# Designing a minibinder for a DUF7344 protein

The target is a DUF7344 domain-containing protein from Halorussus.

Target sequence: MDDPPRTANADGPTAVSDALHWALTDDRRRAALAYLRSRDSATLSELADDLAAADADAQAETLRLSFARHHLPVLAASGLVEYDERDKRVALADLSDDARQHVERVLDER

Starting binder: SEEALEELFEEFKEAARERYREYKEENPDEDELLSEEEFEEILEEMESDMYEYLRQNPEKVEGYGGSFRALLLAAFTIFLKSYLQ

Nothing here is measured in a lab: every structure and outcome is a computed prediction.

## E45M and Y53F

Assessed with E45M and Y53F, the binder is predicted to underperform the reference, here the starting design. In the binder's second helix, Met45 rests on target His70, whereas Glu45 forms a salt bridge with target Arg69. Binder Glu41 also loses its bridge to that arginine. Phe53 keeps the tyrosine's contacts with target His21, Trp22 and Thr25 but lacks its hydroxyl. Either change could be responsible, and neither is kept.

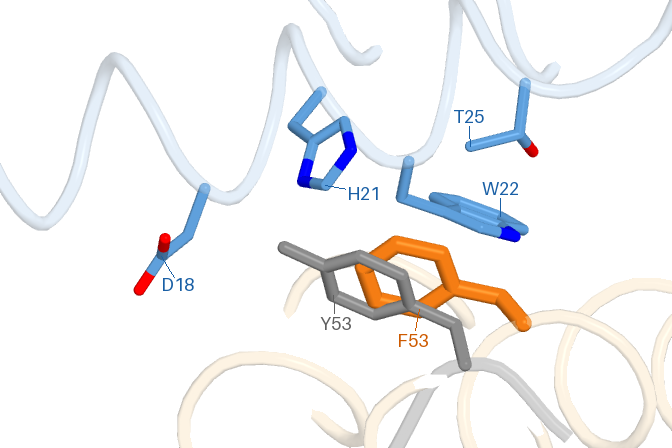
Y53F beside target His21, Trp22 and Thr25, with the old side chain gray, the new one orange and target residues blue. Dashes in these pictures mark polar contacts in a single prediction; the text goes by what most predictions agree on, which may be fewer bonds.

## E38K, L71W, K81Q and S82D

If E38K, L71W, K81Q and S82D are made, the binder is expected to bind far worse. No reliable pose emerges. In the reference, binder Glu38, Lys81 and Ser82 only graze the target, while Leu71, in the third helix, nestles against target Ala19, Trp22 and Ala77. Crowding by tryptophan is a plausible cause, though this mutant does not isolate it.

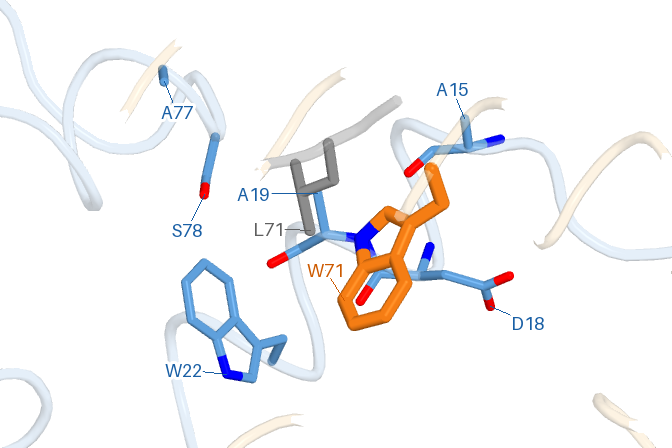
L71W near target Ala19, Trp22 and Ala77.

## L71Y

When L71Y alone is introduced, predicted binding declines sharply. Again the binder has no dependable placement. The nonpolar site formed by the target's two alanines and Trp22 probably suits leucine's size and shape, leaving little room for a rigid aromatic ring.

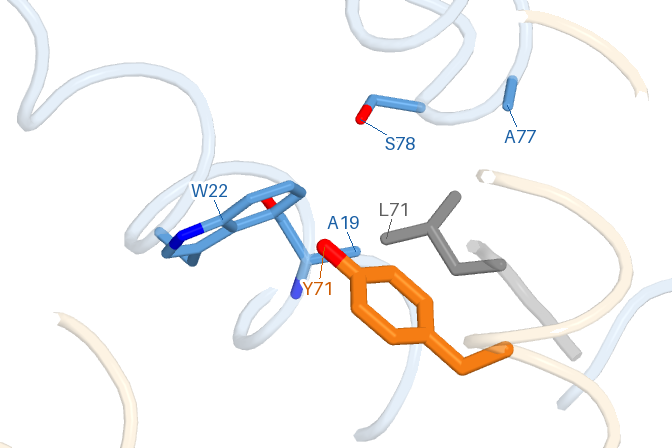
L71Y, laid onto the reference pose, near target Ala19, Trp22 and Ala77.

## F68Y

Computationally, the F68Y mutant compares very unfavorably with the reference. Binder Phe68, in the third helix, lies against target Asp18, and the mutant's pose is uncertain. Only a hydroxyl is added, which suggests that the ring's tip has no space or partner for one, although the contacts cannot confirm this.

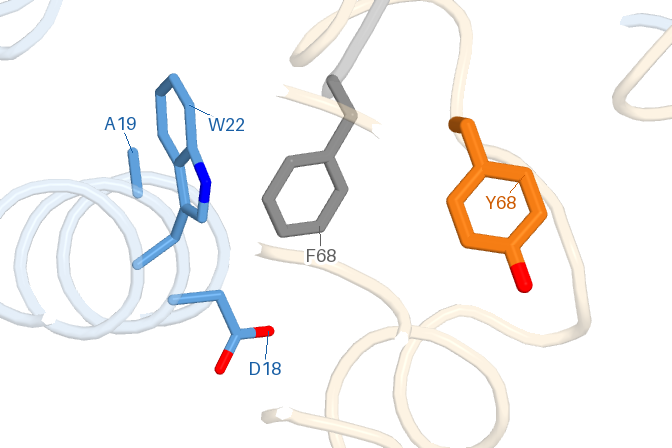
F68Y, laid onto the reference pose, near target Asp18, Ala19 and Trp22.

## M50V and F79W

The predicted binding verdict for M50V with F79W is much worse. In the reference, binder Met50 touches target Trp22, and binder Phe79 covers target Arg69 and Pro73. Valine is shorter and less comfortable in a helix, while tryptophan needs extra room. With no trustworthy pose, these possibilities cannot be separated.

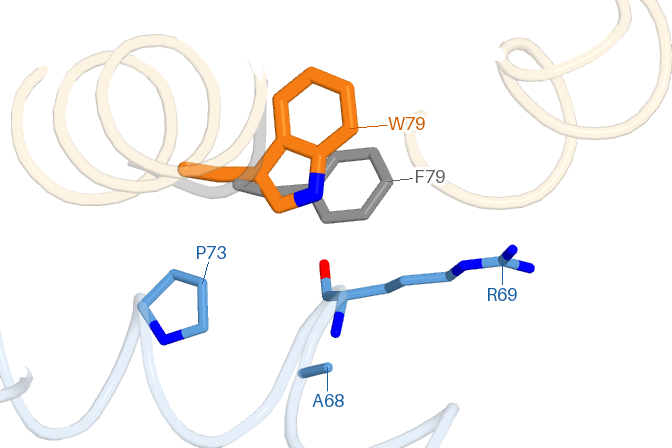
F79W near target Ala68, Arg69 and Pro73.

## E45V and D49P

Assessed with E45V and D49P, the binder is predicted to fall far short of the reference. It finds no convincing pose. Binder Asp49 normally hydrogen-bonds to target Trp22 and His70 and forms a salt bridge with target Arg29. Proline removes the carboxylate and may kink the second helix, while valine removes Glu45's charge. The proline is the likelier culprit.

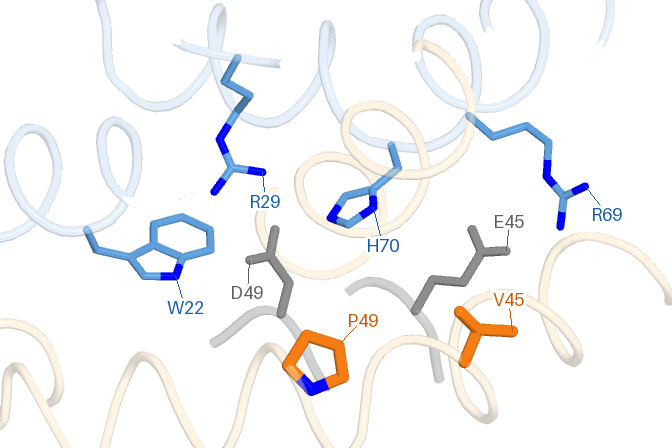
D49P and E45V, laid onto the reference pose, near target Trp22, Arg29, Arg69 and His70.

## I42V and Y64R

If I42V and Y64R are made, the binder is expected to bind better. Binder Val42 retains isoleucine's contact with target Arg69. In the binder's loop, Tyr64 leans on target Thr14 and Asp18, whereas Arg64 forms a salt bridge with Asp18. That charge pairing is an appealing explanation, though the valine may contribute. Both changes enter the reference.

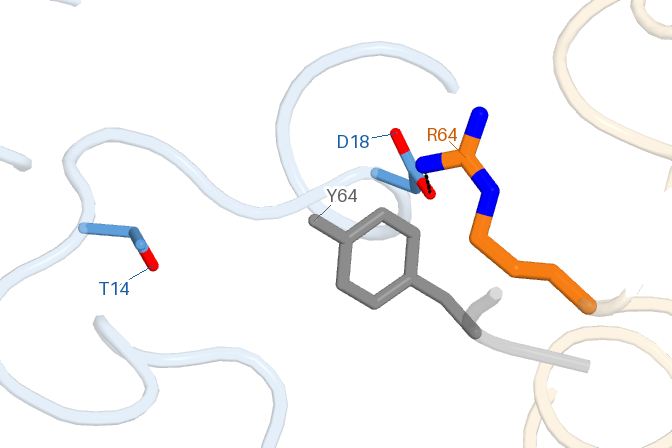
Y64R near target Thr14 and Asp18.

## I78Y

When I78Y is introduced, modelled binding drops steeply. Binder Ile78, in the third helix, fits against target Pro73, Ala76 and Ala77, but tyrosine keeps only the first two. In the second helix, binder Glu41, Val42 and Glu45 all lose hold of target Arg69. The larger ring seems to disturb how the binder sits well beyond its own site.

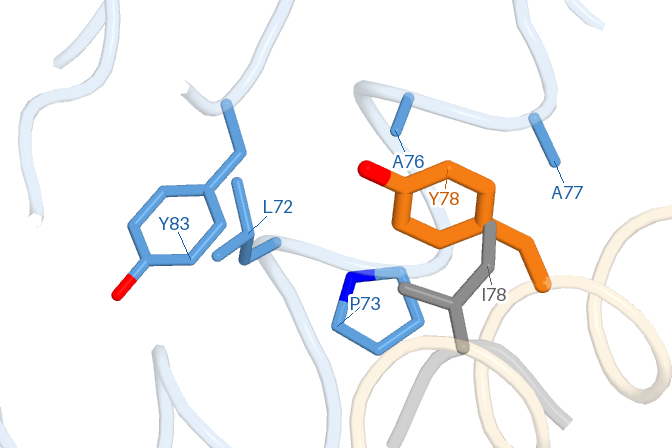
I78Y near target Pro73, Ala76 and Ala77.

## M46Q and F79L

Computationally, the mutant carrying M46Q and F79L binds far less favorably than the reference. Binder Gln46 still meets target His70, and Leu79 still meets target Arg69 and Pro73. Elsewhere, binder Glu45 loses its bridge to Arg69, and binder Leu72 parts from target Trp22. Keeping the same neighbors need not mean fitting as well: glutamine adds polarity, and leucine offers less surface than phenylalanine.

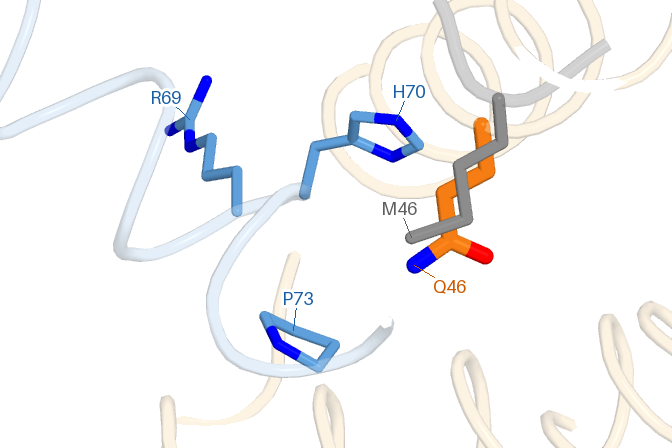
M46Q near target Arg69, His70 and Pro73.

## M46Q and M50R

For M46Q with M50R, the predicted verdict is a large loss of binding. The pose is unresolved. These binder methionines lie against target His70 and Trp22, respectively, so making one polar and the other charged may spoil a nonpolar face of the second helix. Both Gln46 mutants fare poorly, but each has a second change.

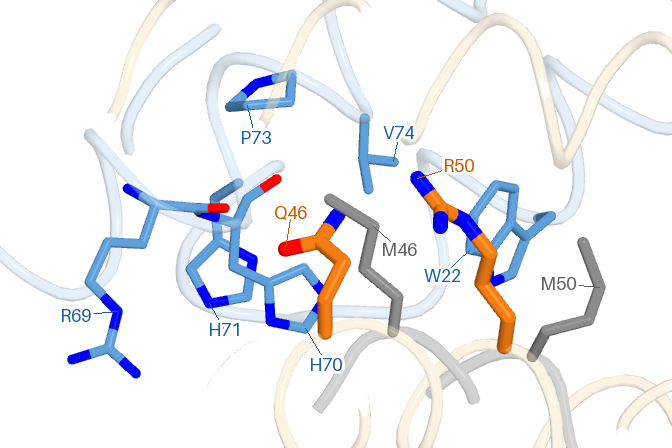
M46Q and M50R, laid onto the reference pose, near target Trp22 and His70.

## D49S and Y53H

Assessed with D49S and Y53H, the binder is predicted to trail the reference badly. No clear complex results. Serine cannot replace binder Asp49's salt bridge to target Arg29, and may be too short for its hydrogen bonds. Histidine gives a smaller, more polar ring than Tyr53 against target His21, Trp22 and Thr25. Both changes could weaken the grip around Trp22.

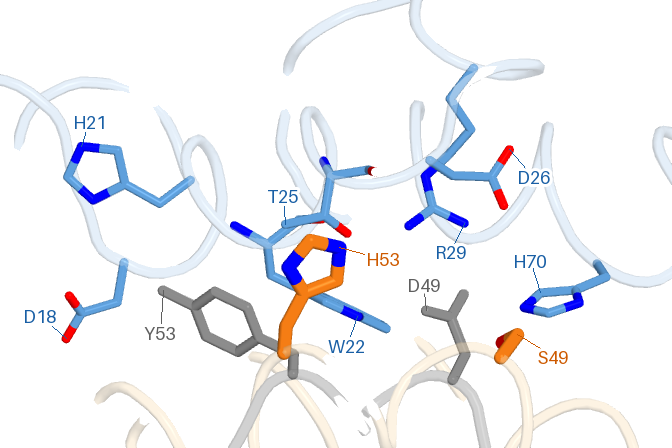
D49S and Y53H, laid onto the reference pose, near target His21, Trp22, Thr25, Arg29 and His70.

## E45L, Q56N, A74K and Q85N

If E45L, Q56N, A74K and Q85N are made, predicted binding is better. Binder Leu45 trades the Arg69 salt bridge for packing on target His70. Methionine makes the same trade in the E45M and Y53F mutant, so losing this bridge is unlikely to explain that setback alone. Binder Lys74 rests on target Ala77, which alanine only skims, and position 56 has no steady target contact before or after.

At the binder's end, Asn85 gives up glutamine's contact with target Glu85, while binder Ser82 gains it, along with a backbone hydrogen bond to target Lys88. Binder Met46 and Ala75 loosen from target His70 and Val74, respectively. No single change can be credited, and all four join the reference.

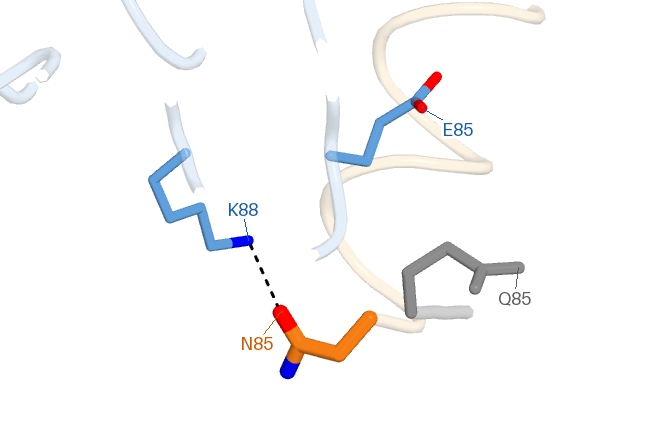
Q85N near target Glu85 and Lys88.

## E38G, F68H, F79I and S82G

When E38G, F68H, F79I and S82G are introduced, predicted binding falls a long way. Binder His68 still touches target Asp18, and Ile79 still touches target Arg69 and Pro73. Gly38 loses a faint contact with Arg69, and Gly82 loses serine's links to target Glu85 and Lys88. New contacts, including binder Lys60 with Asp18, do not compensate. Glycines may loosen both helices, and the phenylalanine replacements may fit less snugly.

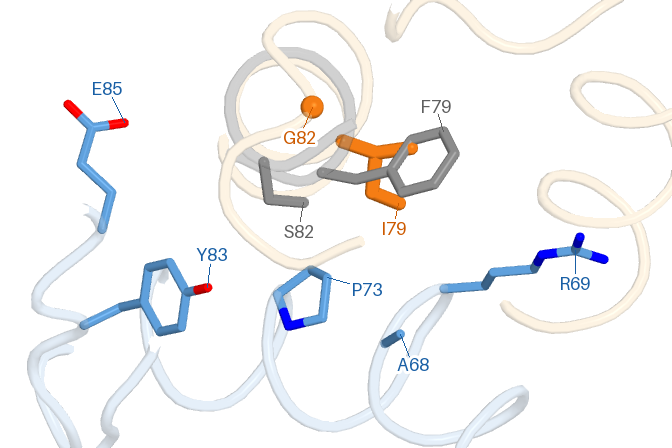
F79I and S82G near target Arg69, Pro73, Tyr83 and Glu85.

## R64K, L71M, F79Y and N85D

Computationally, the mutant with R64K, L71M, F79Y and N85D compares very poorly with the reference. The pose shifts. Binder Lys64 keeps the positive charge but loses arginine's salt bridge to target Asp18, and Met71 no longer touches target Trp22. Tyr79 adds a hydrogen bond to target His70, while Asp85 remains peripheral. Binder Glu41 loses target Arg69, and Ser82 loses target Glu85 and Lys88. Even conservative changes can together unseat a binder.

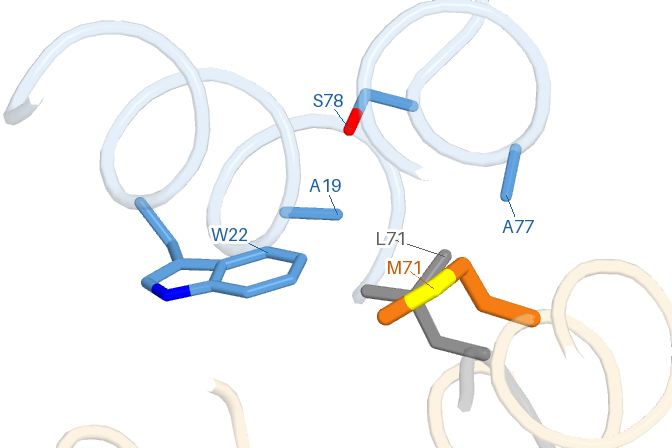
L71M near target Ala19, Trp22 and Ala77.

## M46L

The predicted binding verdict for M46L is an improvement. Both methionine and leucine only brush the target around His70. Nearby, binder Ile78 leaves target Pro73, binder Ser82 moves from target Glu85 to Tyr83, and binder Asn85 takes over the backbone hydrogen bond to target Lys88. These contacts do not clearly explain the gain; leucine may steady the binder's own helix packing. The change is kept.

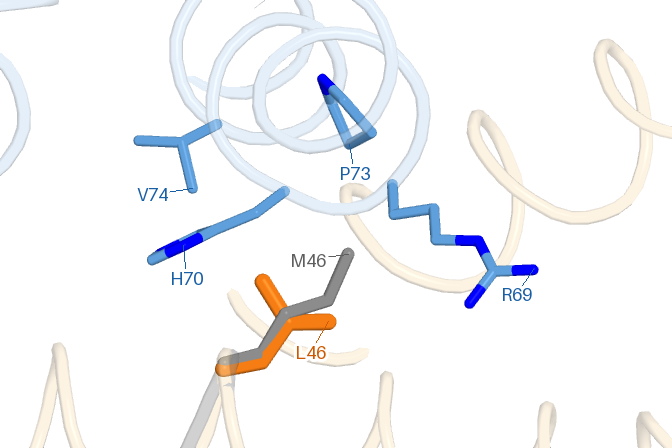
M46L near target Arg69, His70, Pro73 and Val74.

## M50P, R64N, I78S and N85A

Assessed with M50P, R64N, I78S and N85A, the binder is predicted to do far worse than the reference. It cannot be placed reliably. Proline may break the helix where binder Met50 meets target Trp22, and Asn64 cannot form a salt bridge with target Asp18. Ser78 removes nonpolar bulk from target Ala76 and Ala77, while Ala85 trims the side chain touching target Glu85. Their separate costs are unknown.

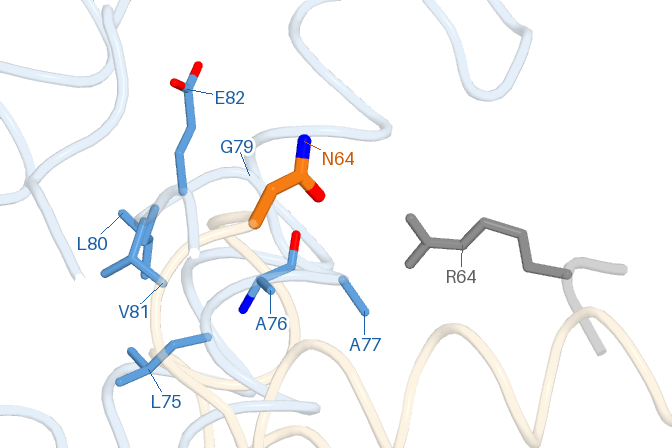
R64N, laid onto the reference pose, with target Leu75, Ala76, Ala77, Leu80 and Glu82.

## The final design

The best design carries I42V, E45L, M46L, Q56N, Y64R, A74K and Q85N. It is predicted to bind far better than the start, with a confidently modelled interface.

Final binder: SEEALEELFEEFKEAARERYREYKEENPDEDELLSEEEFEEVLELLESDMYEYLRNNPEKVEGRGGSFRALLLKAFTIFLKSYLN

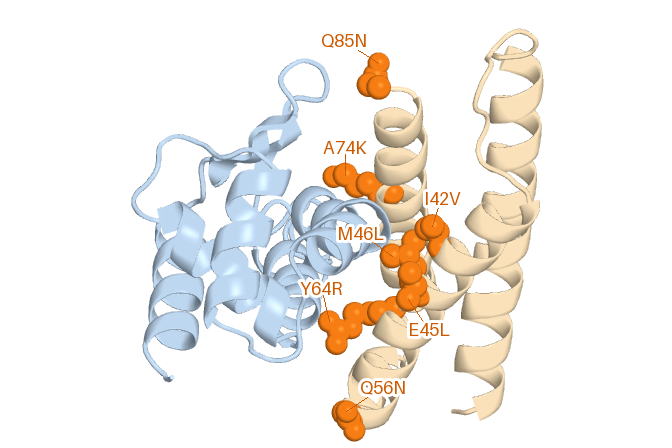
The final complex, with the target pale blue, the binder pale orange and side chains that differ from the start as orange spheres.

## What this target wants

The predictions favor close nonpolar packing around target Trp22, supplied by binder Met50, Tyr53, Leu71 and Leu72. Binder Ile78 and Phe79 extend this surface over target Ala76, Ala77, Pro73 and Arg69, and Phe68 lies against target Asp18. Single changes give the clearest guidance: keep Phe68, Leu71 and Ile78 rather than tyrosine, and prefer leucine to methionine at binder position 46.

The favored design also matches the target's charges. Binder Asp49 pairs with target Arg29 and hydrogen-bonds to Trp22 and His70, binder Lys60 and Arg64 pair with target Asp18, and binder Glu38 and Glu41 pair with target Arg69. Position 45 need not be acidic, since leucine there can rest on target His70.

On the weaker evidence of combined changes, the predictions favor retaining Asp49, Tyr53 and Phe79, keeping positions 46 and 50 nonpolar, and avoiding proline or glycine within the binder's contacting helices.